# Mutating a minibinder against a DUF5678 domain-containing protein

The target, a DUF5678 domain-containing protein from Planctomycetota: MNMQEFLKNRQQFCPDELAKYAGKFVAWSPDGSRILASDDDEFRLDATIKASGHDPADVLVSFVPYPDEVILGGGGIVE

The starting binder, 71 residues long: SDYATKFIDIPLKDALRLNRKAGSYAELNELLEVYMDDYVARELPDYRRLEMTFYVKPSGAIRAEILLKKN

Computed backbone of the complex, before any changes:
């Protein structure tokens, strides 16, 4: 996977669409442009990813915070 | 895949201590990065950290989301 492309595409995902997933873990397509699956239980999400036809080992996950949570970070070391 | 995402709930006593020590959210973020980089070095030595995101609840509870790459 291209991590620079992934992070760029994920950052550009429509905020209003993303907000519909508040409180859930979301699984991203390898290029970061689409949500493949979601579940409010992190451990159940692997089964959901498999059911959607994807290998959980090749899929990255993020959490979508509730509106009353403060978000820190998001900048990191990209190699 | 060489990449993984890990979610870690920071023990509440540690989350509250770091929040009291920090004078701003920028300082809190720096303290949290140090705290979790130490965690990654101890508990996930086969990985290096690429990105961290912290979710701070109104209660002061903090969840870390860590993007990792296998060494």
């Amino acid at each position: 996977m291209n991590m620079q492309e992934f992070l760029k595409n994920r950052q550009q995902f429509c905020p209003d669409e993303l907000a519909k997933y508040a409180g859930k873990f979301v699984a991203w397509s390898p290029d970061g442009s689409r949500i493949l699956a979601s579940d409010d239980d992190e451990f159940r999400l692997d089964a959901t990813i498999k059911a959607s036809g994807h290998d959980p080992a090749d899929v990255l996950v993020s959490f979508v915070p509730y509106p009353d949570e403060v978000i820190l970070g998001g900048g990191g070391i990209v190699e | 895949s060489d990449y993984a995402t890990k979610f870690i709930d920071i023990p509440l006593k540690d989350a509250l201590r770091l929040n009291r020590k920090a004078g701003s959210y920028a300082e809190l973020n720096e303290l949290l990065e140090v705290y979790m980089d130490d965690y990654v070095a101890r508990e996930l030595p086969d990985y290096r950290r690429l990105e961290m995101t912290f979710y701070v609840k109104p209660s002061g509870a903090i969840r870390a989301e860590i993007l990792l790459k296998k060494n």

The site includes a largely hydrophobic target surface around Phe25 and Leu60 to Phe63, and a strand at Val70 to Leu72 that runs into a glycine-rich loop. The binder's first and third strands meet the former, while its second strand pairs with the latter, flanked by its second helix.

All structures and outcomes here are computed, and no affinity has been measured. Each candidate is built on, and compared with, the best design so far, called the reference.

1. What does F7L do in the binder's first strand? It is predicted to weaken binding greatly. Phe7 lies against the target's Phe25, Glu42, Val61, Ser62 and Phe63, whereas leucine reaches only Phe25. The binder's Thr5 also loses its hydrogen bond to the target's Val61 backbone. The smaller side chain seems unable to fill the ring's place.

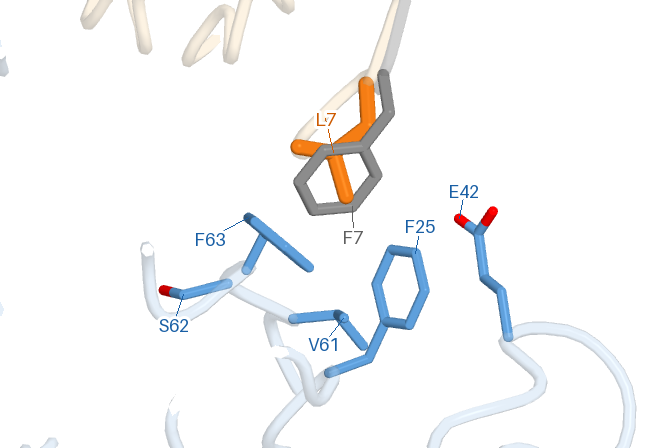
F7L beside the target's Phe25, Glu42 and Val61 to Phe63, with the old side chain gray, the new one orange and target residues blue. Dashes in these pictures mark polar contacts in a single prediction; some don't hold up in repeat predictions, and the text doesn't count them.

2. How does E33V fare in the second helix? It scores about level with the reference and is not kept. The glutamate has no steady partner on the target, and valine's new contact with the target's Gly74 brings no evident benefit.

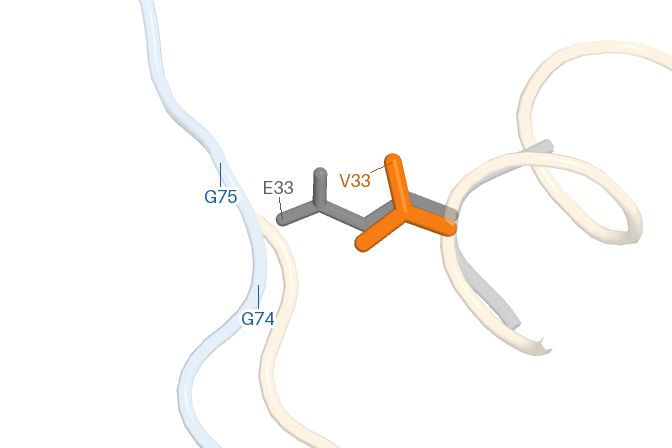
E33V with the target's Gly74 and Gly75.

3. What about T5V with L50T? The prediction hardly moves, so the reference stays. In the binder's first strand, Val5 trades threonine's hydrogen bond to the target's Val61 for nonpolar contact with Leu60, perhaps an even exchange. Binder position 50, in the second strand, has no steady target contact either way.

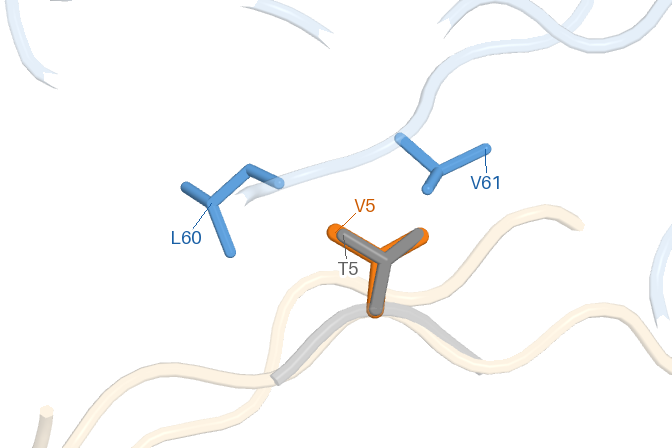
T5V with the target's Leu60 and Val61.

4. Does D9N, in the first strand, make a difference? It is predicted to strengthen binding and becomes the reference. The mutation removes a negative charge, but neither side chain steadily touches the target. The binder's Leu50 gains contact with the target's Ile77, though the contacts offer no direct explanation.

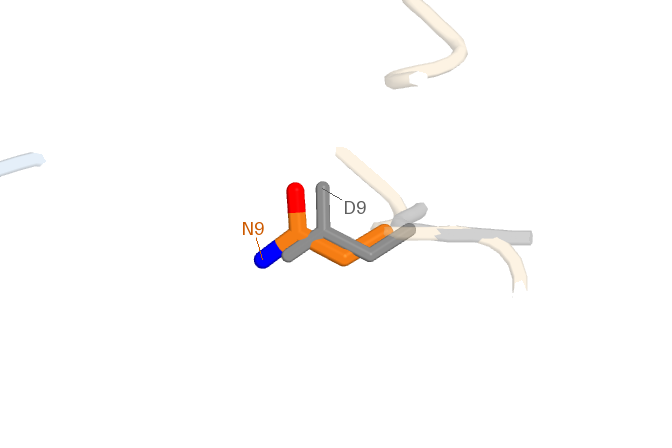
D9N, with no target residue near enough to draw.

5. How do T5A and L50F do together? They come out behind in the prediction. The binder's Phe50 keeps a backbone hydrogen bond with the target's Ile77 and reaches Met3, Leu7 and Val78. Ala5, however, loses threonine's hydrogen bond and only grazes the target's Leu60 and Val61. That loss may outweigh the ring's new contacts, but neither mutation is tested alone.

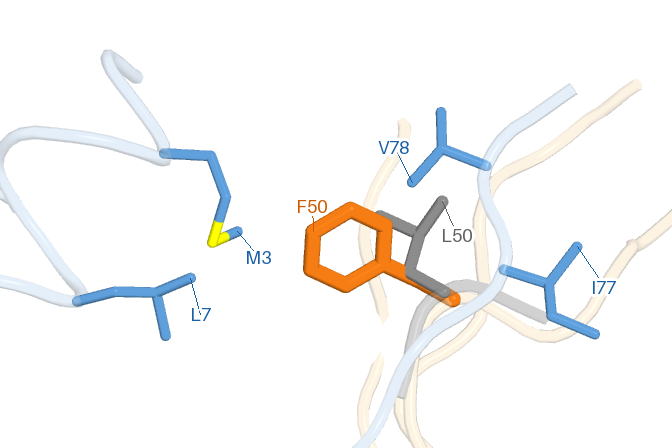
L50F with the target's Met3, Leu7, Ile77 and Val78.

6. What follows from L50N and F54L, both in the second strand? The candidate scores far below the reference. The binder's polar Asn50 loses both the backbone bond and the side-chain contact with the target's Ile77. Leu54 keeps both kinds of link to the target's Leu72, though it is smaller than phenylalanine. The visible loss is at 50, but either mutation could contribute.

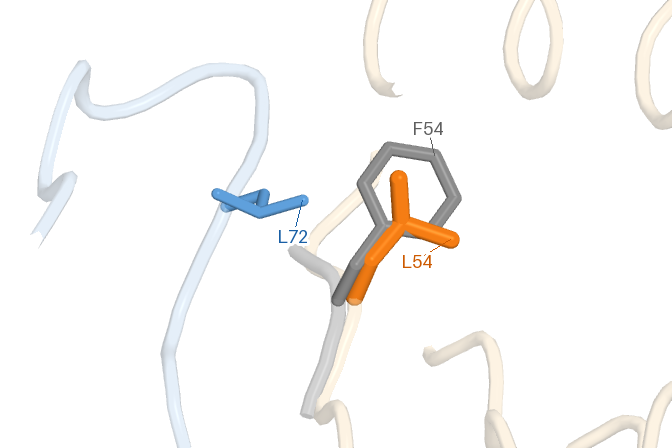
F54L with the target's Leu72.

7. And F7Y with F54M? This pair comes out far behind, and the model cannot place the binder reliably, so no new contacts can be read. Tyrosine adds a hydroxyl to the ring that faced the target's Phe25 and Phe63, while flexible methionine replaces the ring beside its Leu72. Their effects cannot be separated.

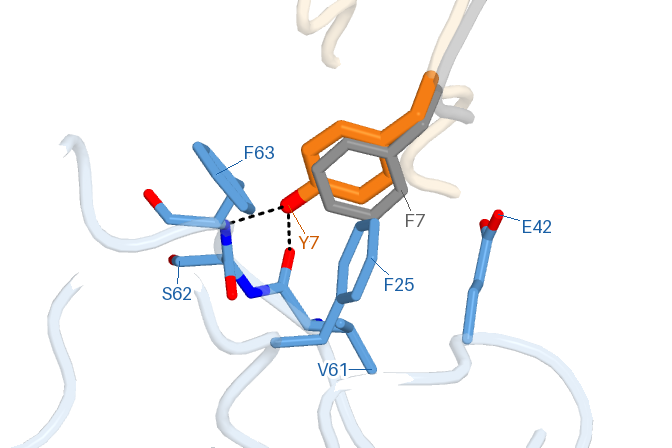
F7Y with the target's Phe25, Glu42 and Val61 to Phe63.

8. What is the effect of R48Q in the second strand? Predicted binding is essentially unchanged, and the reference stands. Neutral glutamine gives up arginine's salt bridge with the target's Glu79, and the binder's Leu50 and Leu67 slip from the target's Ile77 and Met3, respectively. These contacts appear to add little.

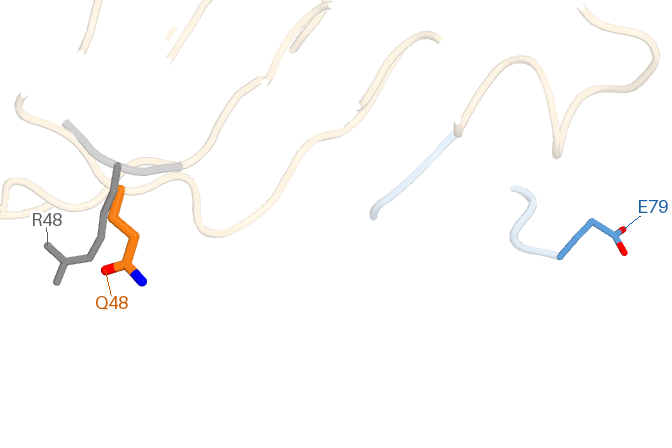
R48Q with the target's Glu79.

9. Where do F7N and L50Q leave the design? They are predicted to weaken binding sharply. Of the ring's former target partners, the binder's Asn7 retains only Phe25. Gln50 lets go of the target's Ile77 and merely brushes Val78 and Glu79. Both put polar amides where hydrophobic side chains lay, and the shrunken contact at 7 echoes F7L.

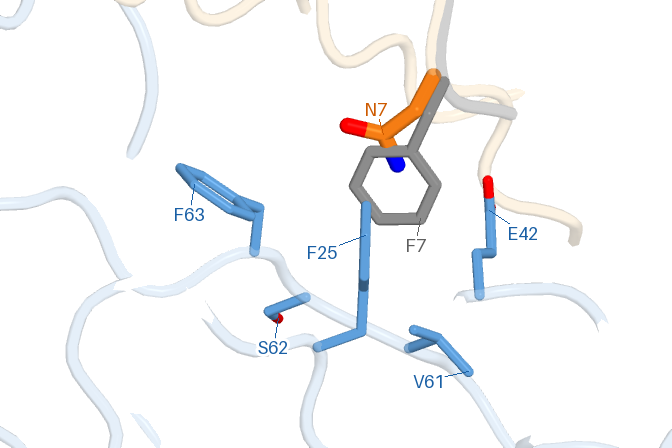
F7N with the target's Phe25, Glu42 and Val61 to Phe63.

10. What happens with A4V and R63M? The candidate scores above the reference and replaces it. The binder's Val4, like alanine, only skims the target's Leu60. In the third strand, Met63 keeps arginine's contact with the target's Phe63 and adds Phe25. An uncharged, pliable side chain plausibly suits these rings, although the pair shares the credit. Elsewhere, the binder's Ser1 gains a hydrogen bond to the target's Asp58, while contacts with Val61, Ile77 and Met3 loosen.

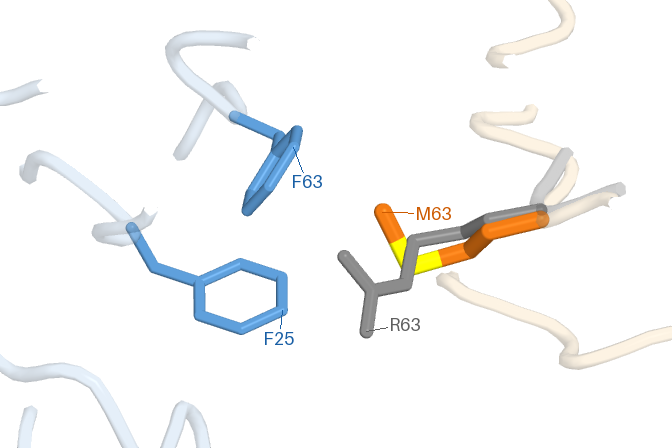
R63M with the target's Phe25 and Phe63.

11. How does the third strand respond to E65A and L67Q? The design falls far behind in the prediction. The binder's Glu65 rested against the target's Ser62 and hydrogen-bonded to the Phe63 backbone, and Leu67 met the target's Leu60. Neither replacement holds a steady contact. The binder's Tyr3 and Thr5 lose contacts too, suggesting that the third strand helps seat the first.

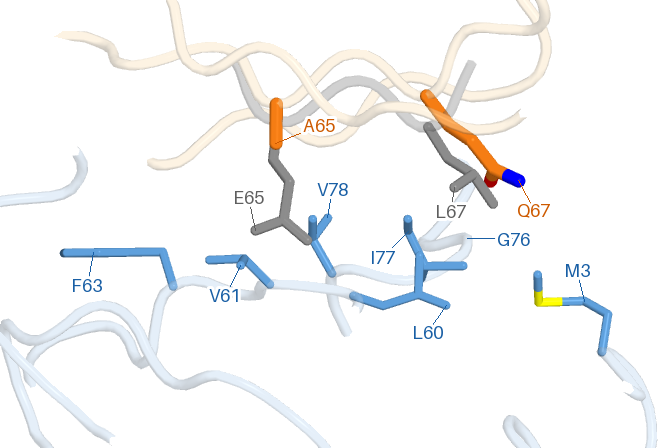
E65A and L67Q with target residues including Met3, Leu60, Val61 and Phe63.

12. What does L32F bring to the second helix? It scores well below the reference, by a large margin. Phenylalanine presses against the target's Leu72, which leucine scarcely reached. Although the binder's Thr5 and Val56 gain contacts, its Tyr25 leaves the target's Val70 and its Pro58 leaves Asp68. The added bulk may disturb the fit nearby.

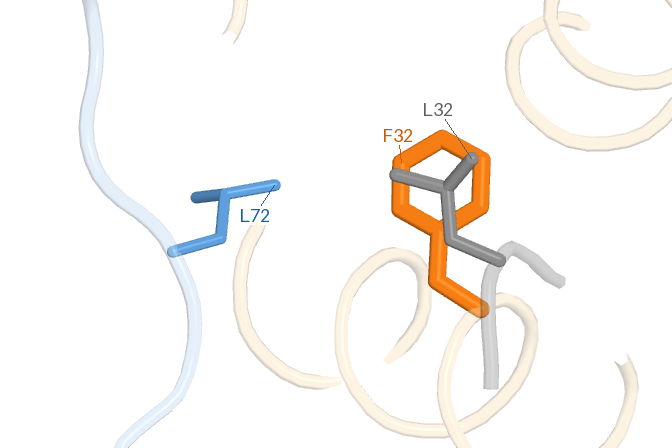
L32F with the target's Leu72.

13. What comes of F7Y with E51R? A large drop in predicted binding. The binder's Tyr7 keeps the ring's contacts and adds a hydrogen bond to the target's Phe63 backbone. In the second strand, Arg51 bonds to the target's Gly74 backbone and touches Ile77, but brings positive charge close to its Arg10. Repulsion is a plausible cause, yet tyrosine is not cleared, since the earlier F7Y candidate also scores poorly.

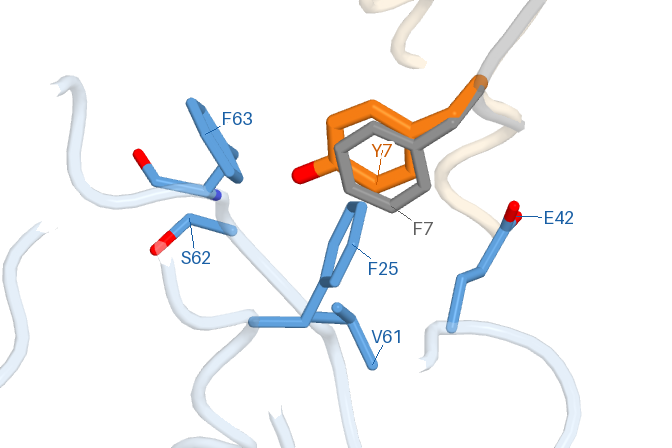
F7Y with the target's Phe25, Glu42 and Val61 to Phe63.

14. How about F7E and M63R? They come out far behind, with no trustworthy model of the complex. Both replaced side chains lay against the target's Phe25 and Phe63, where charges would probably be costly. Arginine at binder position 63 was tolerated in earlier references, which casts more suspicion on glutamate.

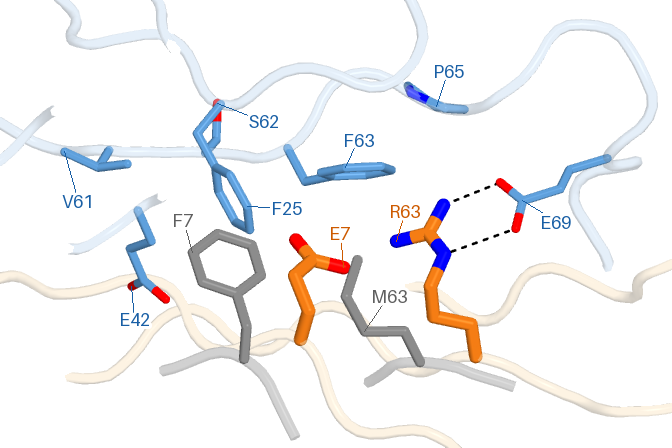
F7E and M63R with target residues including Phe25, Glu42 and Phe63.

15. Does E33V behave differently on the current reference? No, it again scores about even and is left out. Valine touches the target's Gly74 where glutamate had no steady contact, and the binder's Phe54 now does too. Glycine, lacking a side chain, may offer too little surface to matter.

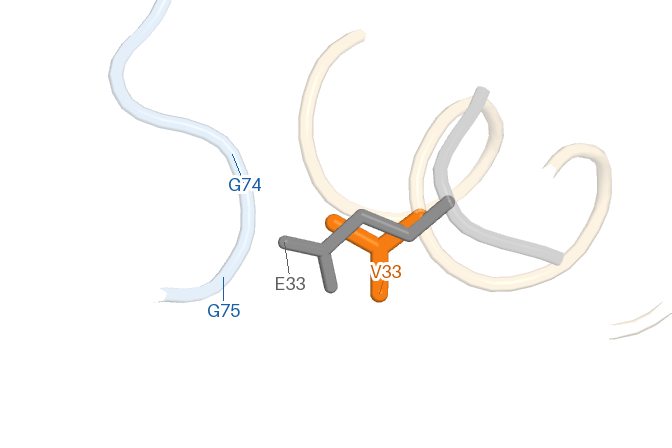
E33V with the target's Gly74 and Gly75.

16. What do T5W and Y25L produce? They are predicted to weaken binding severely, and the binder's placement becomes uncertain. Bulky tryptophan replaces the threonine bonded to the target's Val61, and leucine replaces the second-helix ring that covered its Val70 and Leu72. Crowding or lost coverage could be responsible.

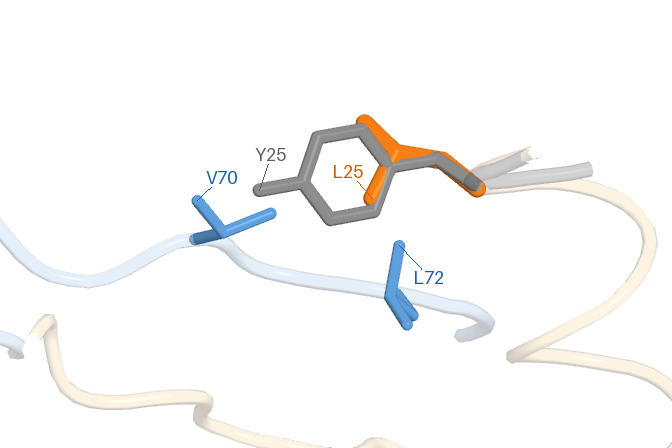
Y25L with the target's Val70 and Leu72.

17. What results from E51L and V56L in the second strand? They come out ahead in the prediction and are kept. The binder's Glu51 began with a salt bridge to the target's Arg10, but by now touches only Gly74. Leucine instead reaches the target's Leu7, Gly76 and Val78. The binder's Leu56 keeps the backbone bond with the target's Val70 and contact with Leu72, and adds side-chain contact with Val70. Fuller hydrophobic contact probably helps, though neither mutation is isolated.

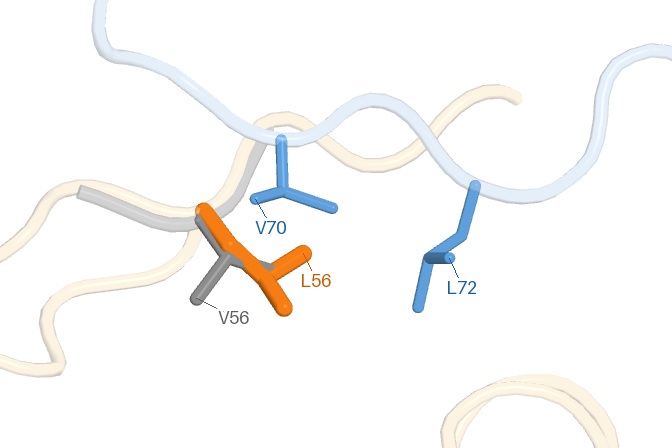
V56L with the target's Val70 and Leu72.

The best design carries A4V, D9N, E51L, V56L and R63M, and scores far above the start with a confidently predicted interface: SDYVTKFINIPLKDALRLNRKAGSYAELNELLEVYMDDYVARELPDYRRLLMTFYLKPSGAIMAEILLKKN

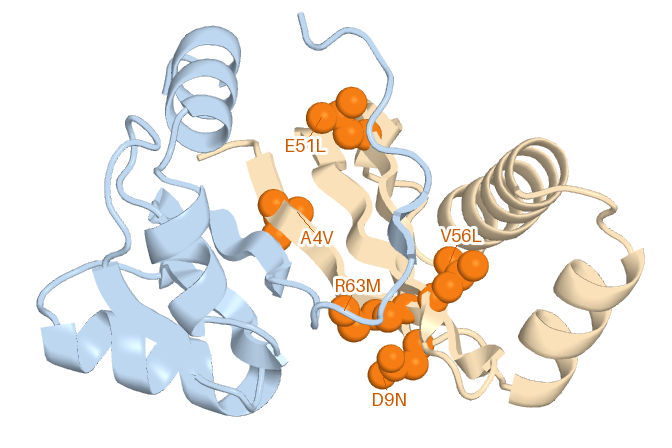
The final complex, with the target pale blue, the binder pale orange and side chains that differ from the start as orange spheres.

Against this target, the predictions favor phenylalanine at binder position 7, facing the target's Phe25 and Phe63, with methionine at 63 alongside. They favor retaining Glu65 for its bond to the target's Phe63 backbone, Leu67 against its Met3 and Leu60, and a modest side chain, threonine or valine, at binder position 5.

Along the other edge, the best-scoring design pairs its Met52, Phe54 and Leu56 with the target backbone at Gly74, Leu72 and Val70. Its Tyr25 covers the target's Val70 and Leu72, and its Leu51 meets the target's Leu7 and Val78. The predictions also prefer asparagine to aspartate at binder position 9, for unclear reasons.

They argue against shrinking the ring at binder position 7, against extra bulk at 32 and, less certainly because the mutations come in pairs, against polar groups at 7 or positive charge near the target's Arg10. Valine at binder position 33 and the salt bridge to the target's Glu79 make little predicted difference.